# An antibody Fv at the surface of HypA

The target is HypA, a hydrogenase maturation nickel metallochaperone from Bacillota: MHEGAVCTEIIDIVSRAAAANDIRKVDEIILSVGPYSCLNPGQLNFYFEVAREGTCMAQASILVERDEALTGVSQMYIREIRGE

The starting antibody Fv is: VH: EVQLVESGGGLVQPGRSLRLSCTTSGFTFSDKRMSWFRQAPGKGLEWVGFIASKFFGSTAEYAAFVKGRFTISRDDSRSIAYLQMTSLKPEDTAVYYCSRRDKDEPYKEYWGQGTLVTVSS VL: DILMTQTPLSLSVTPGQPASISCKSSQSVSPIYLPPEFYWYLQKPGQSPQLLIYEVSNRVSGVPERFSGSGSGTDFTLKIRRVEAEDVGVYYCMQLRVVIFTFGQGTKVEIK

Co-folded model of the target and the binder:
Amino acid sequence: MHEGAVCTEIIDIVSRAAAANDIRKVDEIILSVGPYSCLNPGQLNFYFEVAREGTCMAQASILVERDEALTGVSQMYIREIRGE
Amino acid sequence: EVQLVESGGGLVQPGRSLRLSCTTSGFTFSDKRMSWFRQAPGKGLEWVGFIASKFFGSTAEYAAFVKGRFTISRDDSRSIAYLQMTSLKPEDTAVYYCSRRDKDEPYKEYWGQGTLVTVSS
Amino acid sequence: DILMTQTPLSLSVTPGQPASISCKSSQSVSPIYLPPEFYWYLQKPGQSPQLLIYEVSNRVSGVPERFSGSGSGTDFTLKIRRVEAEDVGVYYCMQLRVVIFTFGQGTKVEIK
């Protein structure tokens, strides 16, 4: 899954979760990926900084962390949505 | 003091429609997602749906069983949430609750007392 | 299709003894996964449901310390260290997966 597609899906999931949880301003999105993931955090945030405009994530960033317990190359999960 | 009061329940025939109201006070209604739940007599809790706050465009989400028969709406000027039920079936017989969650300190969830809907011939 | 399975469905407890309720959820197969949020509710006889535990292990204000929640992944547990008479009722686990709320079947707790 390349970074543009990952960005689009993250925005959809976070927007829906924010509505369900009344999170008006998202500060950080923590994305956990496997130790062998080819996901480029810089490229992901490049897409995100453009796509986040006009959303509750407009001032948020995506922090990418490695999770050694993830064994699938393409597996990833949103560990945390930080916001108010 | 936060209050939620459901109303509009009663006995209705299958295939008919009924509109439930959740009248609220004691908080800024337009800022909050509002949820509907139900509980058939002697059965467990079941989520019906929610309507997002005004900030999120007042969009609604529904449980699968609703299948387009119910519509949740809100009137922010009156601080009322609605559950419009159509094509009612005997299995829709339940006490219907509205609820809101407060994530500020203290973290709490507020429920009304419920209103009984009986769908029977 | 999210399935929440509670065990046991009924529990009779001698006052002052511990109680434990387990909840299992089905797992998502999405490429990007948002772990569900987990909650525990109590419905006392004749009352509306009340939230006891939010986000796995956090007690709602006013909930006695004898209640504790734990778990990870798909397996979650509610424990009551010493059951009191006021603890009778039906306990529900509930998960919020993005926008979908799903309850377990409920566990009726009684004093024997």
């Amino acid at each position: 899954m390349h970074e543009g597609a990952v960005c689009t899906e993250i925005i959809d999931i976070v927007s829906r979760a924010a509505a369900a949880n009344d999170i008006r301003k998202v500060d950080e999105i923590i994305l956990s990926v496997g130790p062998y993931s080819c996901l480029n955090p810089g490229q992901l945030n490049f897409y995100f900084e453009v796509a986040r405009e006009g959303t509750c994530m407009a001032q948020a960033s995506i922090l990418v962390e490695r999770d050694e317990a993830l064994t699938g190359v393409s597996q990833m999960y949103i560990r945390e949505i930080r916001g108010e | 003091e936060v209050q939620l009061v459901e109303s509009g329940g009663g006995l209705v025939q299958p295939g008919r429609s009924l509109r439930l109201s959740c009248t609220t006070s004691g908080f800024t209604f337009s800022d909050k997602r509002m949820s509907w739940f139900r509980q058939a007599p002697g059965k467990g809790l079941e989520w019906v749906g929610f309507i997002a706050s005004k900030f999120f465009g007042s969009t609604a989400e529904y449980a699968a069983f609703v299948k387009g028969r119910f519509t949740i709406s809100r009137d922010d000027s009156r601080s009322i949430a609605y559950l419009q039920m159509t094509s009612l079936k005997p299995e829709d017989t339940a006490v219907y609750y509205c609820s809101r969650r407060d994530k500020d300190e203290p973290y709490k969830e507020y429920w009304g007392q419920g209103t009984l809907v009986t769908v029977s011939s | 299709d999210i399935l929440m399975t509670q065990t046991p469905l009924s529990l009779s407890v001698t006052p002052g003894q511990p109680a434990s309720i387990s909840c299992k959820s089905s797992q998502s197969v999405s490429p990007i996964y948002l772990p569900p949020e987990f909650y525990w509710y109590l419905q006392k006889p004749g009352q509306s449901p009340q939230l006891l535990i939010y986000e796995v292990s956090n007690r709602v204000s006013g909930v006695p310390e004898r209640f504790s929640g734990s778990g990870s992944g798909t397996d979650f547990t509610l424990k009551i260290r010493r059951v009191e008479a006021e603890d009778v009722g039906v306990y529900y686990c509930m998960q919020l997966r993005v926008v979908i709320f799903t309850f377990g079947q409920g566990t009726k707790v009684e004093i024997k």

Binder residues carry H: or L: for the heavy or light chain, target residues have no prefix, and numbering is sequential along each chain. All structures and binding outcomes here are predictions, with no measurements behind them.

The site spans a helix (V6 to N21), the adjoining D22 to R24, and a strand around M76 to I78. The heavy chain gathers at the helix end, CDR-L3 meets R16, and CDR-L1 touches both helix and strand. Each step mutates the incumbent, the best design so far.

## The helix end and the strand edge

What do H:F56M and L:P31Y do together? Predicted affinity falls sharply. H:F56 originally covers A18, A19, D22 and I23, while L:P31 rests on M1. The variant cannot be placed reliably, so contacts cannot explain the fall.

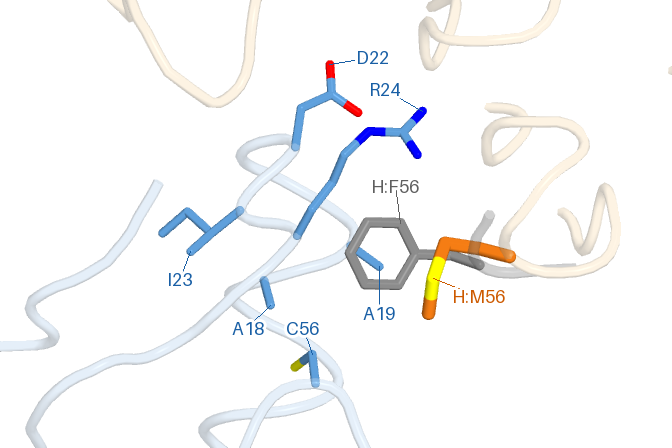
H:F56M, overlaid on the earlier pose near A18, A19 and I23, with the old side chain gray, the new one orange and target residues blue. Here and below, any dashes link polar atoms that lie close in one sampled model; the text counts only contacts that most of the models share.

How do H:F56W, L:Y39L and L:V99T fare? The variant is less likely to bind, by the model. Tryptophan reaches C56 but gives up D22 and I23, perhaps because its larger ring sits differently. L:L39 loses a marginal touch on N21, L:T99 stays against R16, and L:L34 leaves I13.

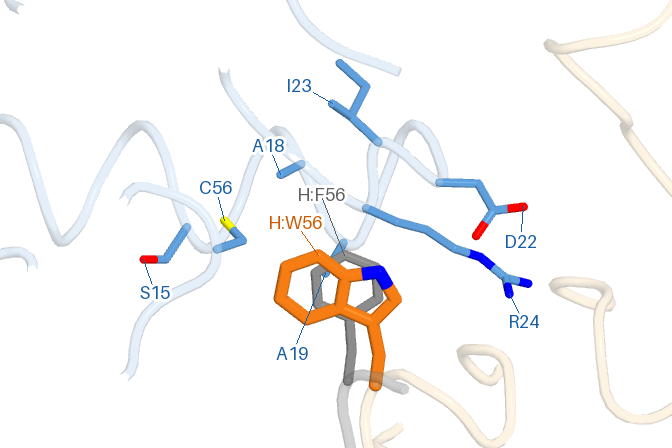
H:F56W beside A18, A19 and C56.

What follows from H:S30H, H:F55L and L:L34I? This step is predicted to be deleterious. H:H30, like the serine, makes no lasting contact, and L:I34 keeps I13 and I78. The cost may lie at R24, which H:L55 only grazes where phenylalanine packed, and which loses its salt bridge to H:D31.

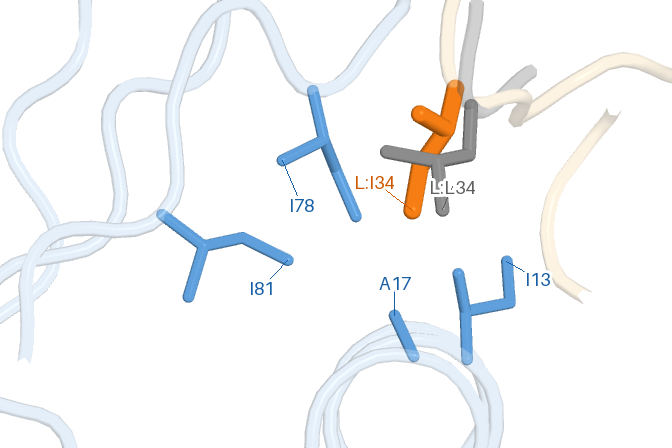
L:L34I near I13 and I78.

What about H:F50Y, L:P31L and L:E37Y? Predicted affinity falls. H:Y50 retains A20, L:L31 trades M1 packing for a backbone hydrogen bond with M76, and L:Y37 settles against N21. Losses elsewhere may outweigh these gains: the R24 salt bridge breaks, L:I32 leaves I78, and L:L34 leaves I13.

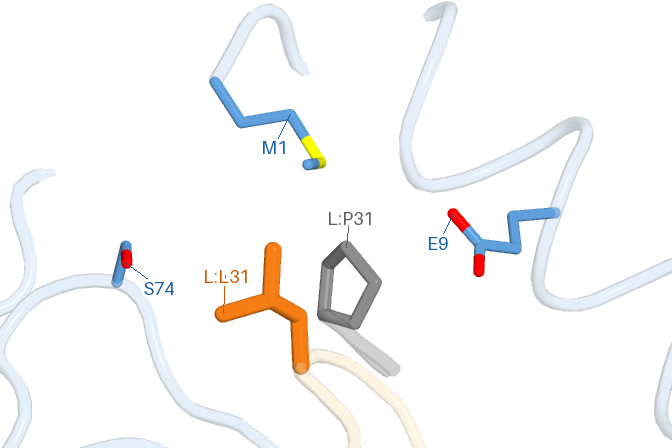
L:P31L with M1, E9 and S74.

How does the design respond to H:K103T and L:Y33N? By the model, binding becomes less likely. Threonine, like lysine, only brushes N21. Asparagine keeps the backbone bond to I78 but loses the one to M76 and the packing on Y77, suggesting that the tyrosine ring steadies this pairing. R16 gains a salt bridge to H:E61 but loses L:V98.

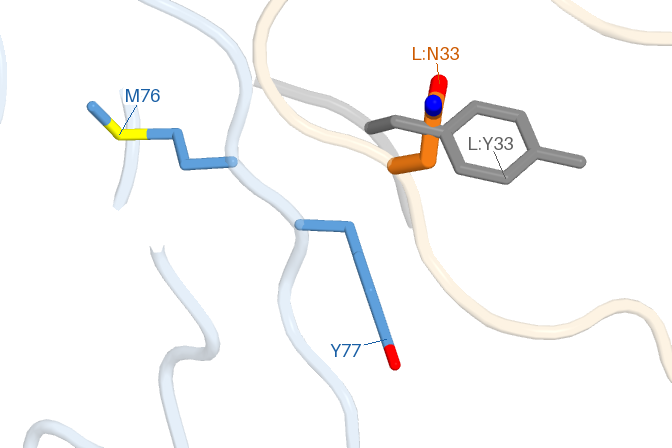
L:Y33N alongside M76 and Y77.

Where do H:F56I and L:I32F lead? The pair is predicted to be deleterious. H:I56 drops A18, L:F32 drops I78, and the neighbouring L:Y33 and L:L34 lose M76 and I13 respectively. A rigid ring may crowd CDR-L1, at a cost that new heavy-chain contacts with A19 and R16 do not repay.

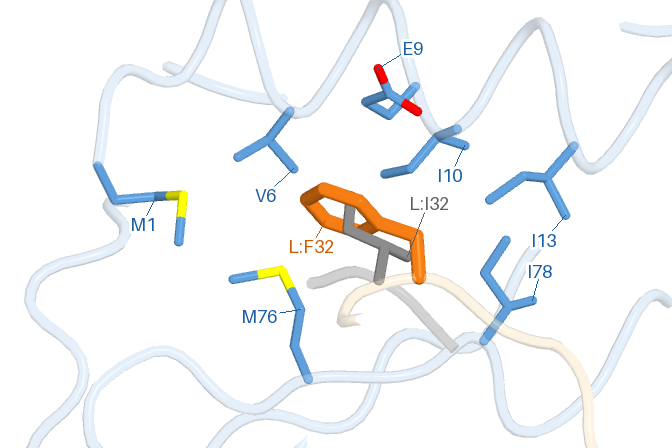
L:I32F among V6, I13, M76 and I78.

## Around R16, D22 and R24

What comes of H:D31G and L:V99T? Predicted affinity rises, and both mutations enter the incumbent. Glycine replaces the R24 salt bridge with a backbone hydrogen bond, H:F56 gains C56, and threonine preserves the R16 packing. Glycine's flexibility may let the loop settle better, though neither mutation is tested alone.

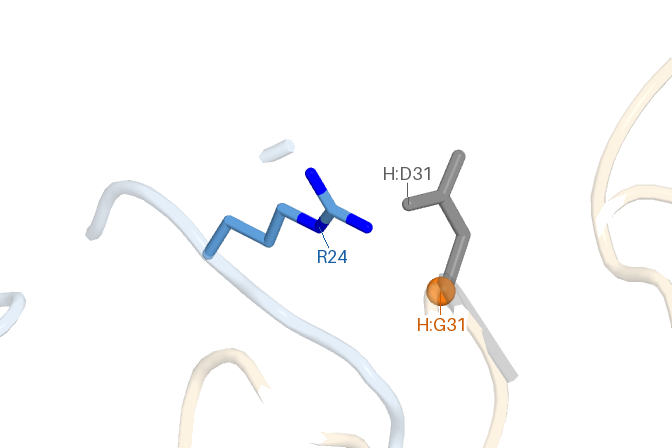
H:D31G next to R24.

What happens with H:R101K and L:L34P? The model makes binding far less likely and finds no dependable pose. H:R101 only skims D22 in the incumbent, whereas L:L34 lies against I13, I78 and I81. Proline plausibly removes that hydrophobic cover and constrains the backbone, but its share is uncertain.

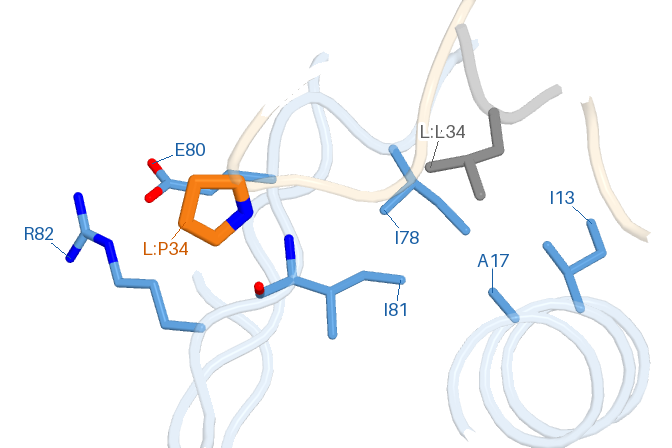
L:L34P, overlaid on the earlier pose near I13, I78 and I81.

How do H:G31Y and H:S53R compare with the incumbent? They are predicted to be strongly deleterious. H:R53 turns a faint D22 contact into a salt bridge, but brings positive charge close to R24. Tyrosine loses glycine's bond to R24, and H:R33 loses its backbone bond to D22. Repulsion and a displaced loop may outweigh the new ion pair.

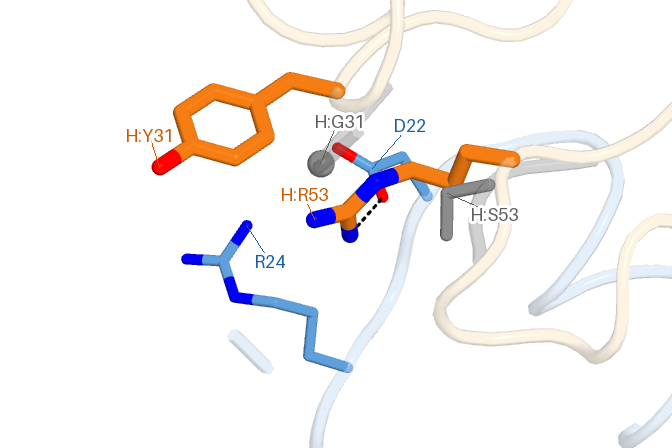
H:S53R and H:G31Y with D22 and R24.

What is the effect of H:F50P and L:V98I? Predicted affinity falls steeply. L:I98 keeps valine's contacts with R16 and A17, while proline abandons A20. The backbone bonds from H:G31 to R24 and H:R33 to D22 also disappear, suggesting a wider disturbance of the heavy chain.

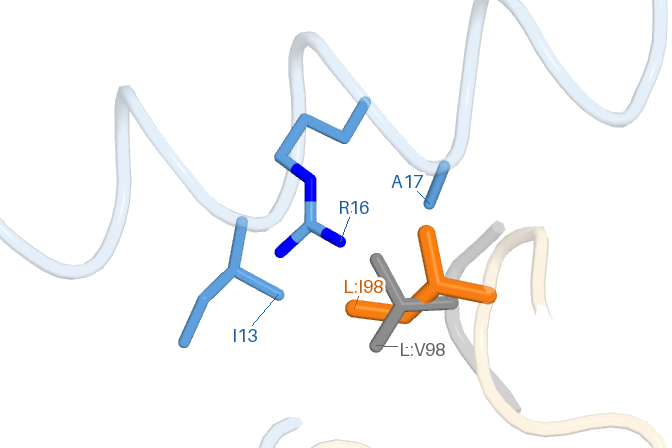
L:V98I beside R16 and A17.

## Along the helix face

What do H:F56W and L:I32K bring? Binding is much less likely, by the model, and no trustworthy pose emerges. L:I32 normally nestles among V6, E9, I13, M76 and I78. Burying a charge there is probably costly despite E9, although tryptophan may also disturb the helix end.

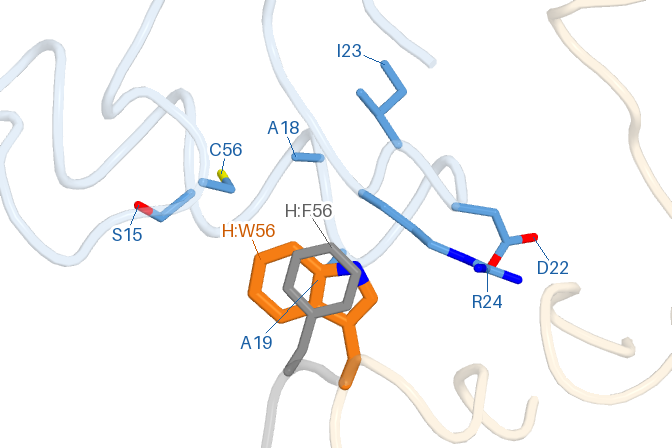
H:F56W near A18, I23 and C56.

And H:K103E with L:V98W? This step is predicted to be highly deleterious, leaving the binding geometry unresolved. In the incumbent, H:K103 hydrogen-bonds to N21 and L:V98 fits against R16 and A17. Glutamate cannot donate those bonds, and tryptophan may be too bulky.

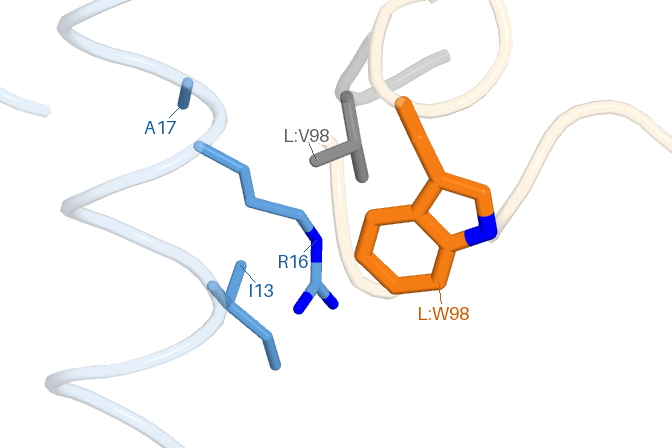
L:V98W with I13, R16 and A17.

How do H:F56P and L:I32D turn out? Predicted affinity falls a long way, and the new contacts cannot be assigned. Both mutations replace broadly packed hydrophobic side chains. Proline may distort CDR-H2, while aspartate would face nonpolar neighbours and the like charge of E9.

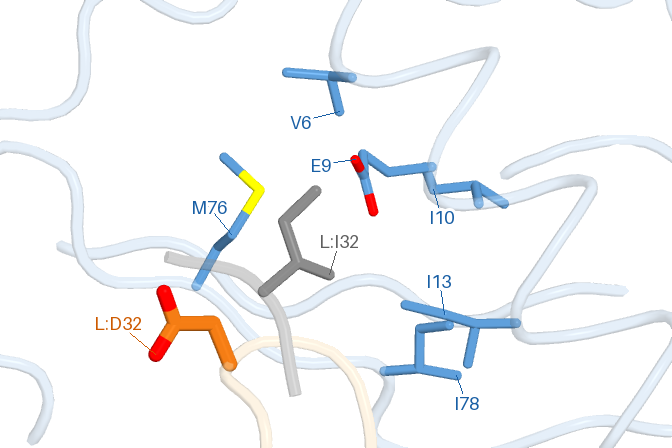
L:I32D near E9, I13 and M76.

What results from H:R33A and H:K103R? The pair is predicted to be beneficial and is carried forward. Alanine gives up A20 but keeps the backbone bond to D22. H:R103 still bonds to N21, now joined by H:R101, and H:E61 forms a salt bridge with R16. These polar gains may offset L:I32 slipping off I13 and I78.

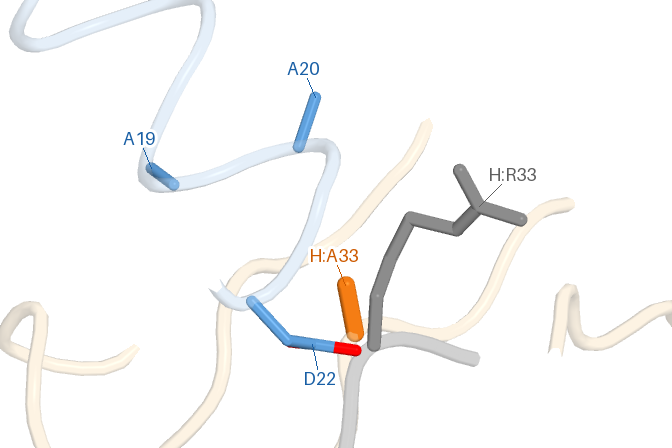
H:R33A beside A19, A20 and D22.

## CDR-L1 and the flanking contacts

What changes with L:S30A, L:I32L and L:P35K? Predicted affinity rises, giving a new incumbent. L:A30 turns a glancing Q75 contact into a backbone hydrogen bond. Leucine releases V6 but adds I10, I13 and Y77. L:K35 keeps Y77, reaches R79 and pairs with the I78 backbone, possibly using the amide hydrogen that proline lacks. Any of the three may contribute.

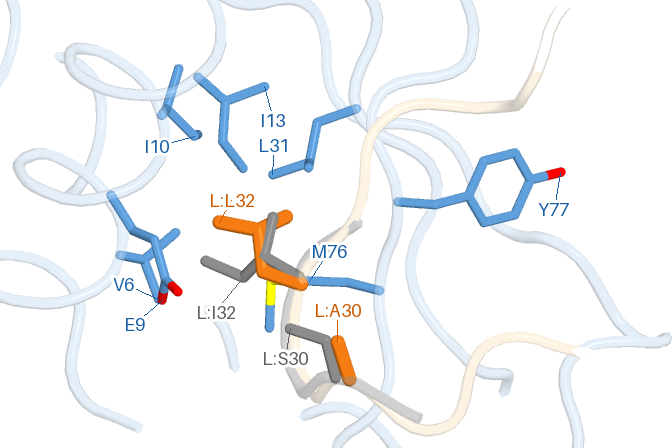
L:I32L and L:S30A with I10, I13, M76 and Y77.

How do H:F55I, H:F56I and L:P31L perform? By the model, the variant is less likely to bind. H:I55 holds R24 and L:L31 adds S74, but H:I56 loses A18, I23 and C56 while picking up R24. Branched isoleucine may lack the ring's reach. L:L32 also loses Y77.

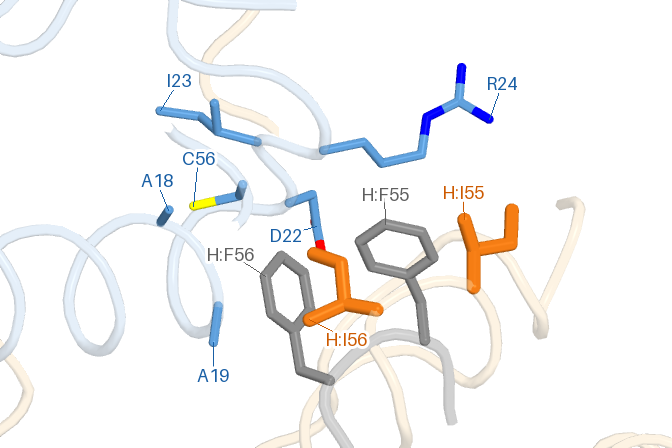
H:F56I and H:F55I around A19, D22 and R24.

What about L:L34N with L:V98R? A large fall in predicted affinity follows. Asparagine keeps I13 but loses I78 and I81, probably being too polar for that patch. Arginine gains a salt bridge to D12, yet exchanges valine's packing on R16 and A17 for likely repulsion from R16.

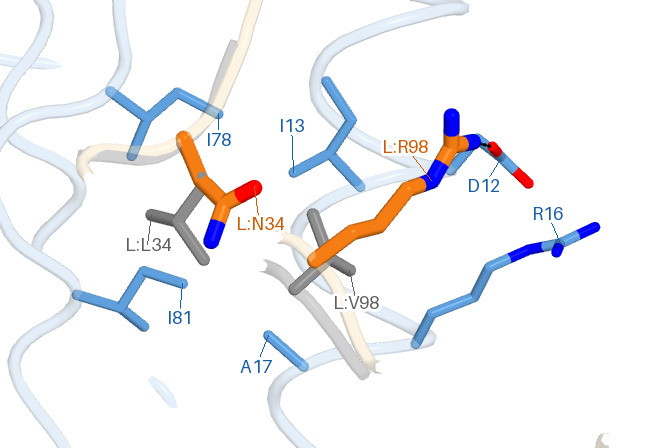
L:V98R and L:L34N with D12, R16, I78 and I81.

Where do H:F55Q and H:F56M leave the design? Predicted affinity is about unchanged, and the incumbent stays. Glutamine keeps the R24 packing and adds a hydrogen bond. Methionine trades D22 and C56 for R24 while retaining A18, A19 and I23, so a flexible nonpolar chain may cover much of the ring's role.

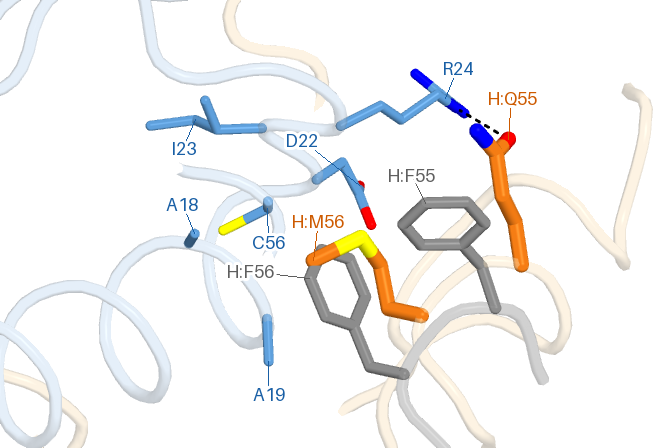
H:F56M and H:F55Q near A18, I23 and R24.

## What HypA asks of a binder

The best design carries H:D31G, H:R33A, H:K103R, L:S30A, L:I32L, L:P35K and L:V99T. Its interface is modelled with confidence, and its predicted affinity is far above that of the start.

Its sequence is: VH: EVQLVESGGGLVQPGRSLRLSCTTSGFTFSGKAMSWFRQAPGKGLEWVGFIASKFFGSTAEYAAFVKGRFTISRDDSRSIAYLQMTSLKPEDTAVYYCSRRDRDEPYKEYWGQGTLVTVSS VL: DILMTQTPLSLSVTPGQPASISCKSSQSVAPLYLKPEFYWYLQKPGQSPQLLIYEVSNRVSGVPERFSGSGSGTDFTLKIRRVEAEDVGVYYCMQLRVTIFTFGQGTKVEIK

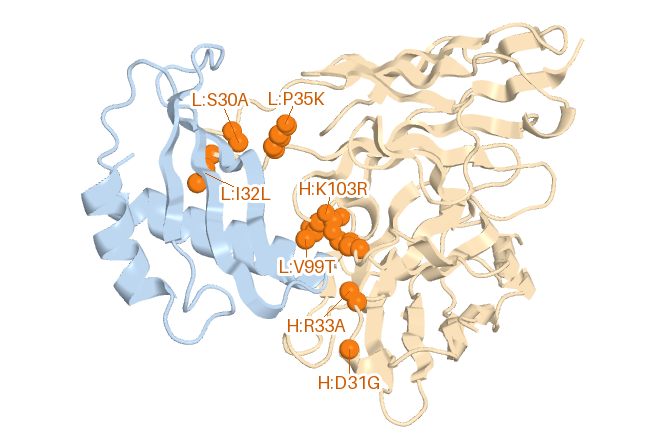
The final complex, with the target pale blue, the binder pale orange and side chains that differ from the start as orange spheres.

The predictions favor a CDR-L1 whose backbone pairs with M76 and I78. Aliphatic L:L32 and L:L34 lie between helix and strand, while aromatic L:Y33 and the long side chain of L:K35 cover Y77. Compact L:V98 and L:T99 suit R16, whose charge is met by H:E61.

At the helix end, they favor H:F50 on A20 and a hydrophobic side chain at H:56 that spans A18, A19 and I23. Phenylalanines at H:55 and H:56 serve, as does the glutamine and methionine pair. Small residues fit at H:31 and H:33, with hydrogen-bond donors H:R101 and H:R103 facing N21.

They disfavor charge or a ring at L:32, polarity at L:34, proline in place of packed hydrophobic residues, and salt bridges that bring arginine close to R16 or R24. Because every step combines mutations, these single-position preferences remain inferences.